Engineer: The target is a PIN domain nuclease from the DPANN group, possibly one domain of a larger protein: MREIEKAGMNDLEETYFFDTYAFLEIINGNSNYAKYRDVGIVTTVFNIAELNYNLKKEMDKSSADGISQKYWGSVVEILFEDLIKAMDLKIKHRDLSIPDVIGYVVAERLGVKFLTGDQGFEDFDNVAYVKK

The starting design is a 93-residue minibinder: GKEELMAKLSAMTDDEIIAEVGKLREELTAMGEEASRTGDVKEVKEFDKILQEHFAVGGRMVYKVKTEEARAAIRRFARFVLFEKYEAQKMLQ

The predicted pose of the binder on its target:
Amino acid sequence: MREIEKAGMNDLEETYFFDTYAFLEIINGNSNYAKYRDVGIVTTVFNIAELNYNLKKEMDKSSADGISQKYWGSVVEILFEDLIKAMDLKIKHRDLSIPDVIGYVVAERLGVKFLTGDQGFEDFDNVAYVKK
Amino acid sequence: GKEELMAKLSAMTDDEIIAEVGKLREELTAMGEEASRTGDVKEVKEFDKILQEHFAVGGRMVYKVKTEEARAAIRRFARFVLFEKYEAQKMLQ
Repeated sequence: MREIEKAGMNDLEETYFFDTYAFLEIINGNSNYAKYRDVGIVTTVFNIAELNYNLKKEMDKSSADGISQKYWGSVVEILFEDLIKAMDLKIKHRDLSIPDVIGYVVAERLGVKFLTGDQGFEDFDNVAYVKK
Repeated sequence: GKEELMAKLSAMTDDEIIAEVGKLREELTAMGEEASRTGDVKEVKEFDKILQEHFAVGGRMVYKVKTEEARAAIRRFARFVLFEKYEAQKMLQ
């Protein structure tokens, strides 16, 4: 009597790759991100590191670490092929950050949309772009 | 575990992989039902470990399959495994 069918495969069909900014906007209650509060999340270790750093600028260590631990289960593996594909993309788009291009490629591999507020990704395929 | 599953799938054709991930989904569903039925924390933790292994292998297989049909099947399998992990982790809270 698992809740799997009741909880719905629909929840997992709404899975996104969260960049660091998306985490911060959700945590800060930005209404433009409201629809992403209850979706499936994947991310990388780099995004969690950036999240923890940014939280520590605004709150005590215990709170920052607690929030980061909450999202640690969303971390997915980065493959070597992800890295070299990401650097091919980076060389063509030098203004995009390395963590972001890696995350974009990981999102593409997993078939989930890359959730970002960075206008540099607005015209990319497979992007859920949220303007400020 | 993870290495054996990876070796098995890597030796298969795309059509065989599509069939195999369907079979694996059925097996994981049954394991999840048993873990939920007993509610035993040790059994739920072991199931979560098995799920993590299957998720990692699924994610790796995306670059190894050749057809869009097989990629779609692998991605659906990976999303199913993510859902099962989410449910297993809720039982451990």

Where do they meet?

Analyst: Binder helix 3 lies across target V76, E77, L79, E81, D82, K85 and R109. Helix 4 meets the target backbone at E108, R109 and G111 and reaches R2, M9 and L12 near the target's N terminus. All structures and binding effects here are computed, and only experiments could confirm them.

Engineer: Each trial alters the working design, the best so far. What does Y63→Q + F80→W + F83→K do?

Analyst: Binder Y63, on helix 3, hydrogen-bonds to target D82 and nestles among L79, E81, K85 and R109. On helix 4, F80 grazes target M9, and F83 rests on M9 and L12. The predicted effect is strongly negative. No reliable binding position emerges. Losing the tyrosine is a plausible cause, though the swaps cannot be separated.

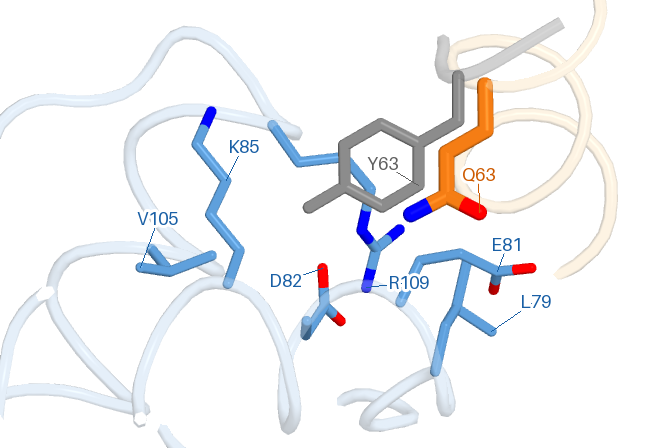
Y63→Q, with the old side chain in gray, the new in orange, and target residues including L79, D82 and R109 in blue. Each close-up shows one of several predicted models, with close polar atoms joined by dashes; the text goes by what most predictions agree on, which may be fewer bonds.

Engineer: And Y63→K + F83→V + E84→V?

Analyst: Besides those same two aromatic residues, this replaces binder E84, which forms a salt bridge from helix 4 to target R2. Again the prediction is strongly negative, and the complex is too uncertain to read. Any of the three losses could contribute.

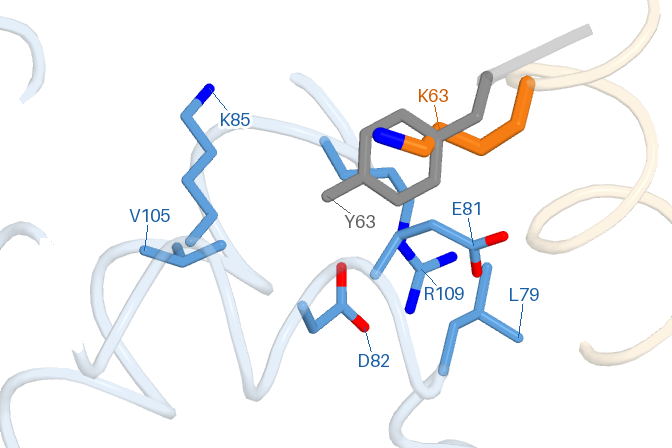
Y63→K beside target L79, D82, K85 and R109.

Engineer: What about Y63→K + R75→L?

Analyst: Y63 bonds to target D82, while binder R75, on helix 4, hydrogen-bonds to the backbone of target E108 and R109 and touches L110 and G111. A large negative effect is predicted, with no dependable placement. Leucine's side chain cannot donate hydrogen bonds, so both helices may lose an anchor.

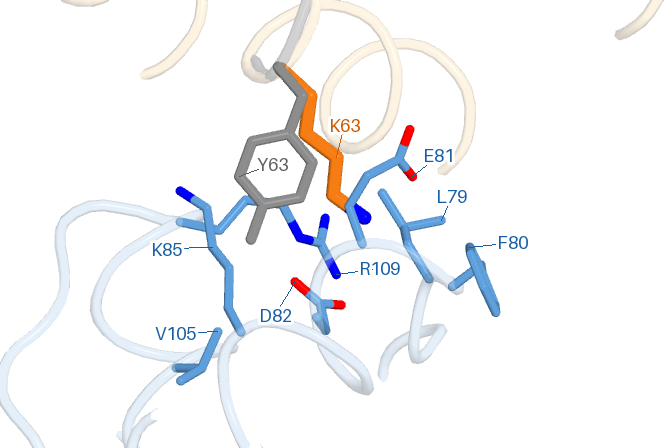
Y63→K overlaid on the earlier design's pose, near target L79, D82 and R109.

Engineer: What happens with L82→M?

Analyst: Binder L82, on helix 4, only brushes target V42. The predicted effect is neutral, so the starting design stays. Methionine lies against target strand residues T15 and V42, and the binder shifts: its Y86 meets target V39, while its G32 loses a backbone hydrogen bond to target R2. Gains and losses may cancel.

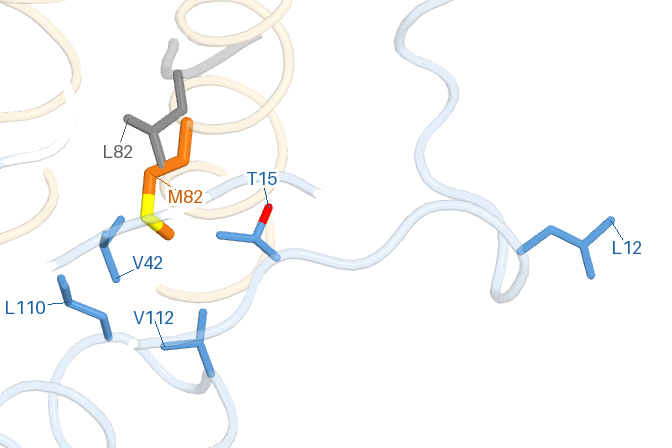
L82→M among target T15, V42, L110 and V112.

Engineer: And F83→R?

Analyst: Binder F83 makes nonpolar contact with target M9 and L12. The predicted effect is positive, and this becomes the working design. Arginine forms a salt bridge with target E14. The binder moves, bringing its F55 to target L110, its L82 to V42 and its Y86 to the D38 backbone, while its bonds to target R2 and R75's contact with L110 go. The charge pair, the new seating or both may explain the gain.

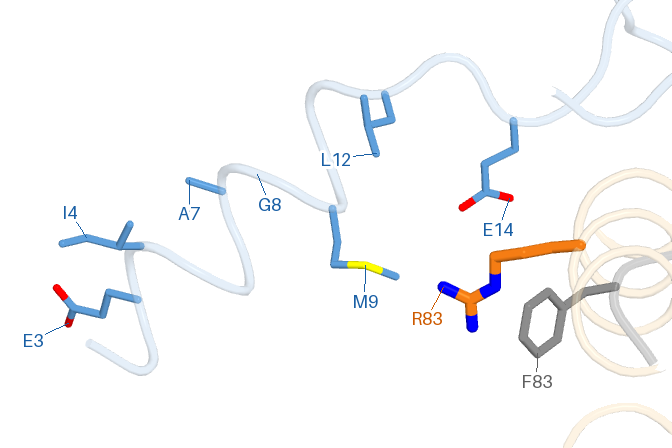
F83→R with target I4, M9, L12 and E14.

Engineer: How does Y63→N + Y86→R fare?

Analyst: Binder Y63 still spans the patch around target D82, and Y86, on helix 4, hydrogen-bonds to target D38. The prediction is negative. In a shifted complex, N63 reaches only target R109, and R86 rests on target G40 without the D38 bonds. Asparagine is probably too short to replace the ring, but either swap could be costly.

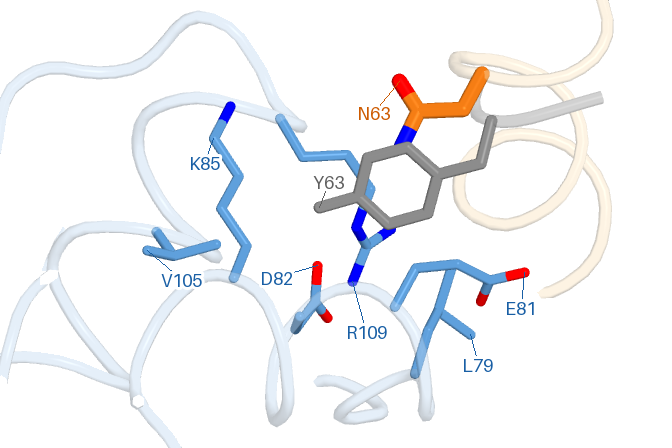
Y63→N facing target L79, D82, K85 and R109.

Engineer: What about A56→T + R75→S + R83→K?

Analyst: Binder A56, on helix 3, skims target E77, R75 holds the target backbone at E108 and R109, and R83 pairs with target E14. The computed effect is strongly negative. T56 remains marginal, S75 loses the hydrogen bonds, and K83 finds no lasting partner. Shorter reach at 75 and 83 may be responsible.

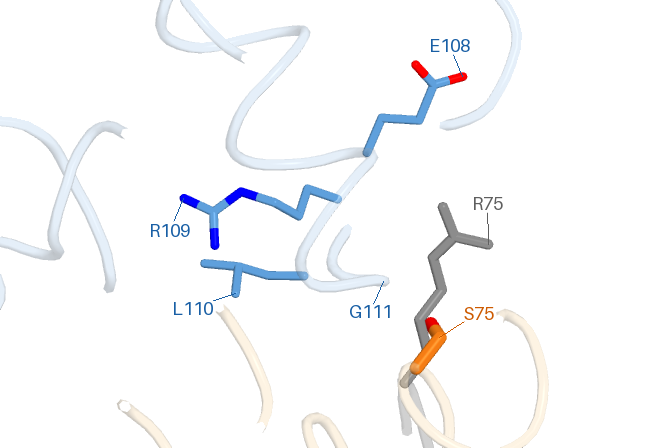
R75→S next to target E108, R109, L110 and G111.

Engineer: And R60→L?

Analyst: Binder R60, on helix 3, forms a salt bridge with target E77. This swap alone has a large negative predicted effect, leaving the binder's position unresolved. Leucine cannot pair with a carboxylate, which suggests that the bridge is an important anchor.

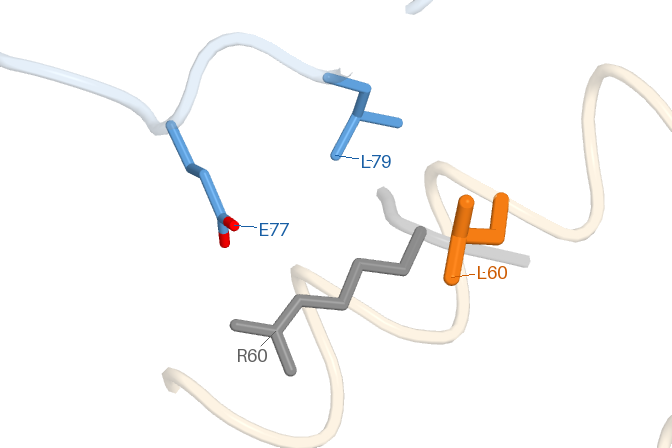
R60→L beside target E77 and L79.

Engineer: What does R60→E + V62→Y + Y63→E give?

Analyst: These helix 3 residues meet target E77, R109 and the D82 patch, respectively. The prediction is strongly negative, with no trustworthy complex. The new glutamates would face acidic target E77, E81 and D82, so repulsion is likely. The part played by Y62 is unknown.

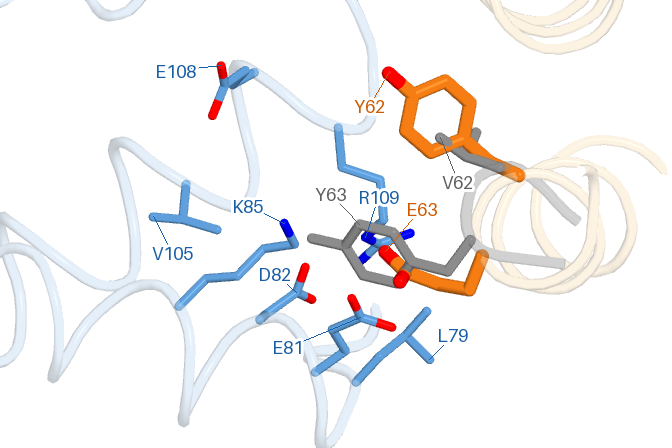
Y63→E + V62→Y overlaid on the earlier design's pose, with target E81, D82, E108 and R109.

Engineer: How about G59→Q?

Analyst: Binder G59, on helix 3, hydrogen-bonds through its backbone to target R109. The predicted effect is negative. Glutamine also bonds to R109 and touches target L110, while binder R83 loses its packing against target E14. The contacts give no clear explanation, though glycine may let the helix sit closer.

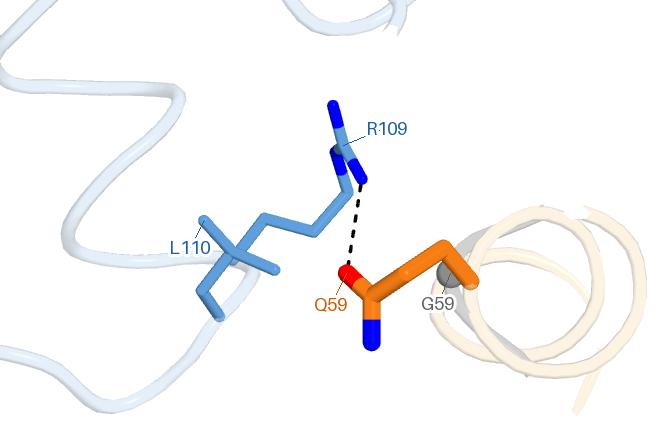
G59→Q near target R109 and L110.

Engineer: And R75→Q?

Analyst: Binder R75 bonds to the target backbone at E108 and R109 and lies against G111. The prediction is neutral, so the working design keeps arginine. Glutamine preserves those contacts, suggesting that this position needs a hydrogen-bond donor with enough reach more than a charge.

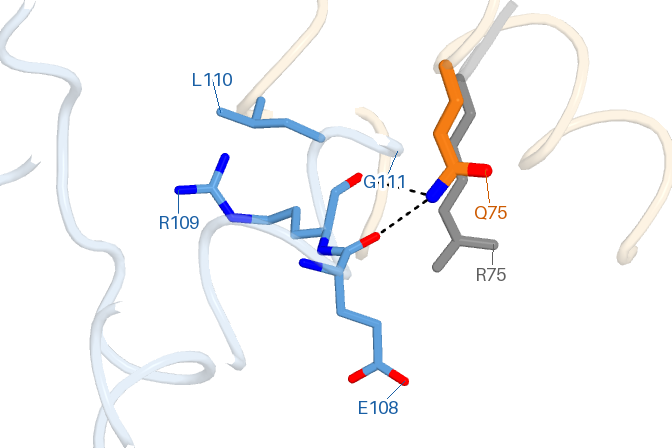
R75→Q alongside target E108, R109, L110 and G111.

Engineer: What about G59→N + Y63→K + R79→N?

Analyst: Binder G59 and Y63 bond to target R109 and D82, and R79, on helix 4, bonds to the backbone of target G111. The effect is computed to be strongly negative. No credible arrangement remains, perhaps because several anchors change at once.

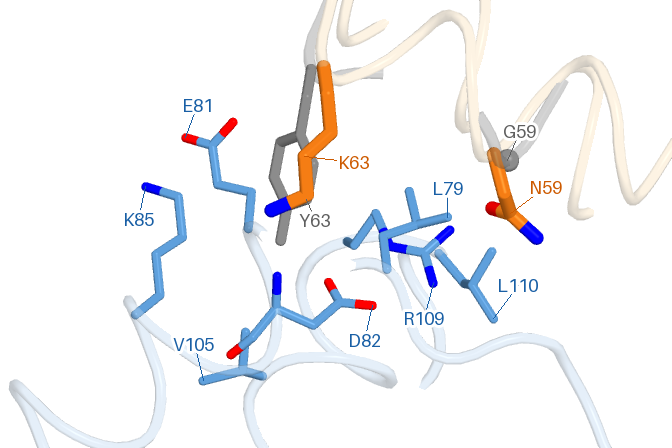
Y63→K + G59→N overlaid on the earlier design's pose, with target D82, R109 and L110.

Engineer: What does V62→A do?

Analyst: Binder V62 leans on target R109. The prediction comes out negative. Alanine still touches R109, so the contacts alone don't explain it, but the smaller side chain may bury less of the arginine's nonpolar stem.

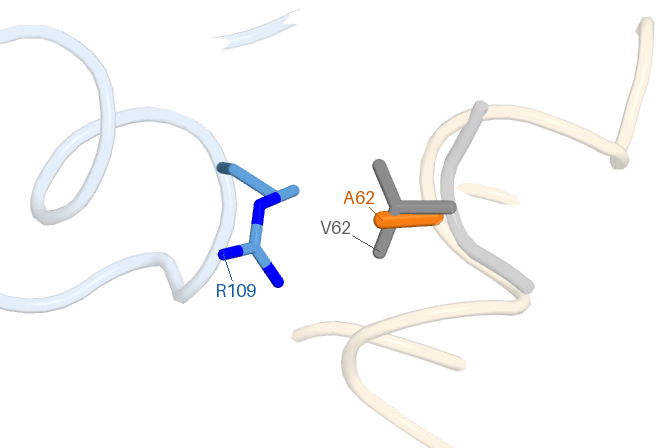
V62→A beside target R109.

Engineer: And A78→L + Y86→N?

Analyst: On helix 4, A78 scarcely reaches target L110, and Y86 bonds to target D38. A large positive effect is predicted, and both swaps enter the working design. L78 fits against L110, while N86 hydrogen-bonds to target T15 and the E14 backbone. Binder R83 gains contact with target I4, and binder L82 leaves target V42. Leucine plausibly fills a hydrophobic gap, but neither swap is tested alone.

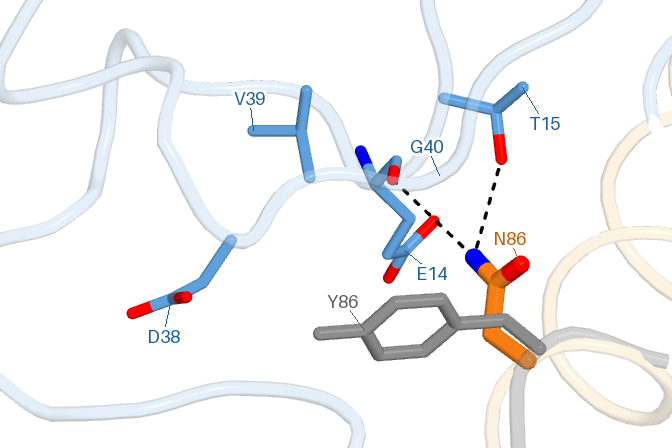
Y86→N among target E14, T15, D38, V39 and G40.

Engineer: How does Q89→M fare?

Analyst: Binder Q89, on helix 4, has no persistent contact with the target. The predicted effect is neutral, and the swap is not kept. Methionine finds no partner either, which probably explains why little changes.

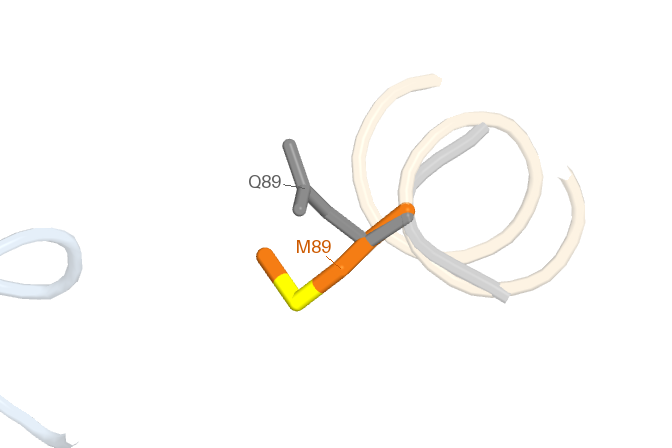
Q89→M, with no target residue near enough to draw.

Engineer: What about F55→I + R75→Q + Q89→M?

Analyst: Binder F55, on helix 3, covers target V76 and L110, R75 holds the target backbone, and Q89 is free. The predicted effect is positive, so all three are carried forward. I55 just grazes V76, Q75 keeps the backbone bonds, and M89 brushes target K70, G73 and S74. The binder shifts: L82 regains target V42, N86 trades the target E14 backbone for D38 and G40, and R83 stops packing against target I4 and E14. Since the swaps at 75 and 89 are neutral alone, the smaller residue at 55 may allow better seating, or the swaps may act together.

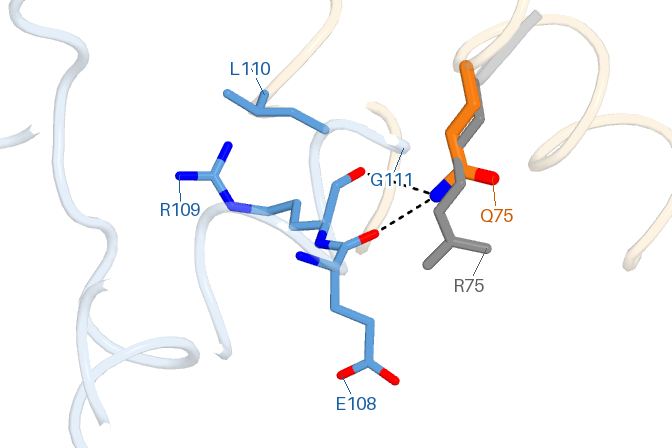
R75→Q with target E108, R109, L110 and G111.

Engineer: Which design is best overall?

Analyst: The one carrying F55→I + R75→Q + A78→L + F83→R + Y86→N + Q89→M, whose predicted effect relative to the start is strongly positive, with a confidently modelled interface: GKEELMAKLSAMTDDEIIAEVGKLREELTAMGEEASRTGDVKEVKEFDKILQEHIAVGGRMVYKVKTEEARAAIQRFLRFVLREKNEAMKMLQ

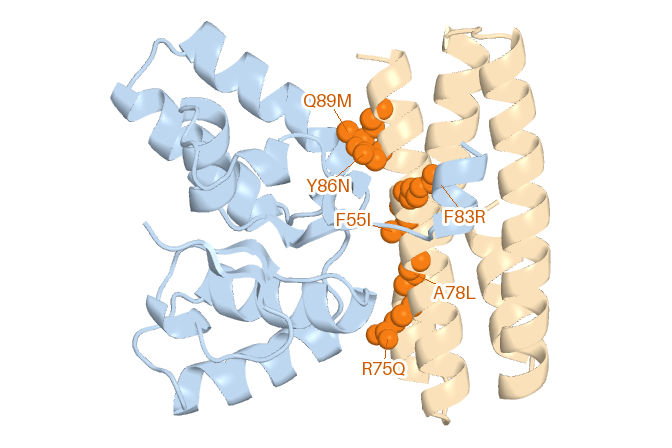
The whole final complex, with the target pale blue, the binder pale orange and side chains that differ from the start as orange spheres.

Engineer: So what does this target want from a binder?

Analyst: On binder helix 3, the predictions favor arginine at 60 to pair with target E77, tyrosine at 63 to bond with target D82 and cover its neighbors, and glycine at 59 and valine at 62 against target R109.

On helix 4, they favor glutamine or arginine at 75 to bond with the target backbone, with R79 retained beside target G111. Nonpolar side chains at 78 and 82 suit target L110 and V42. Leucine at 78 and asparagine at 86 are supported as a pair, and binder K85 adds a bond to the target G73 backbone. Arginine is favored over phenylalanine at 83, though it is not a main contact in the final complex.

The predictions argue against removing the charge at 60, putting glutamine at 59 or shrinking 62. From combined swaps only, they also disfavor replacing Y63, placing acids opposite the target's acidic patch, or giving 75 a side chain too short or too nonpolar to bond with the target backbone.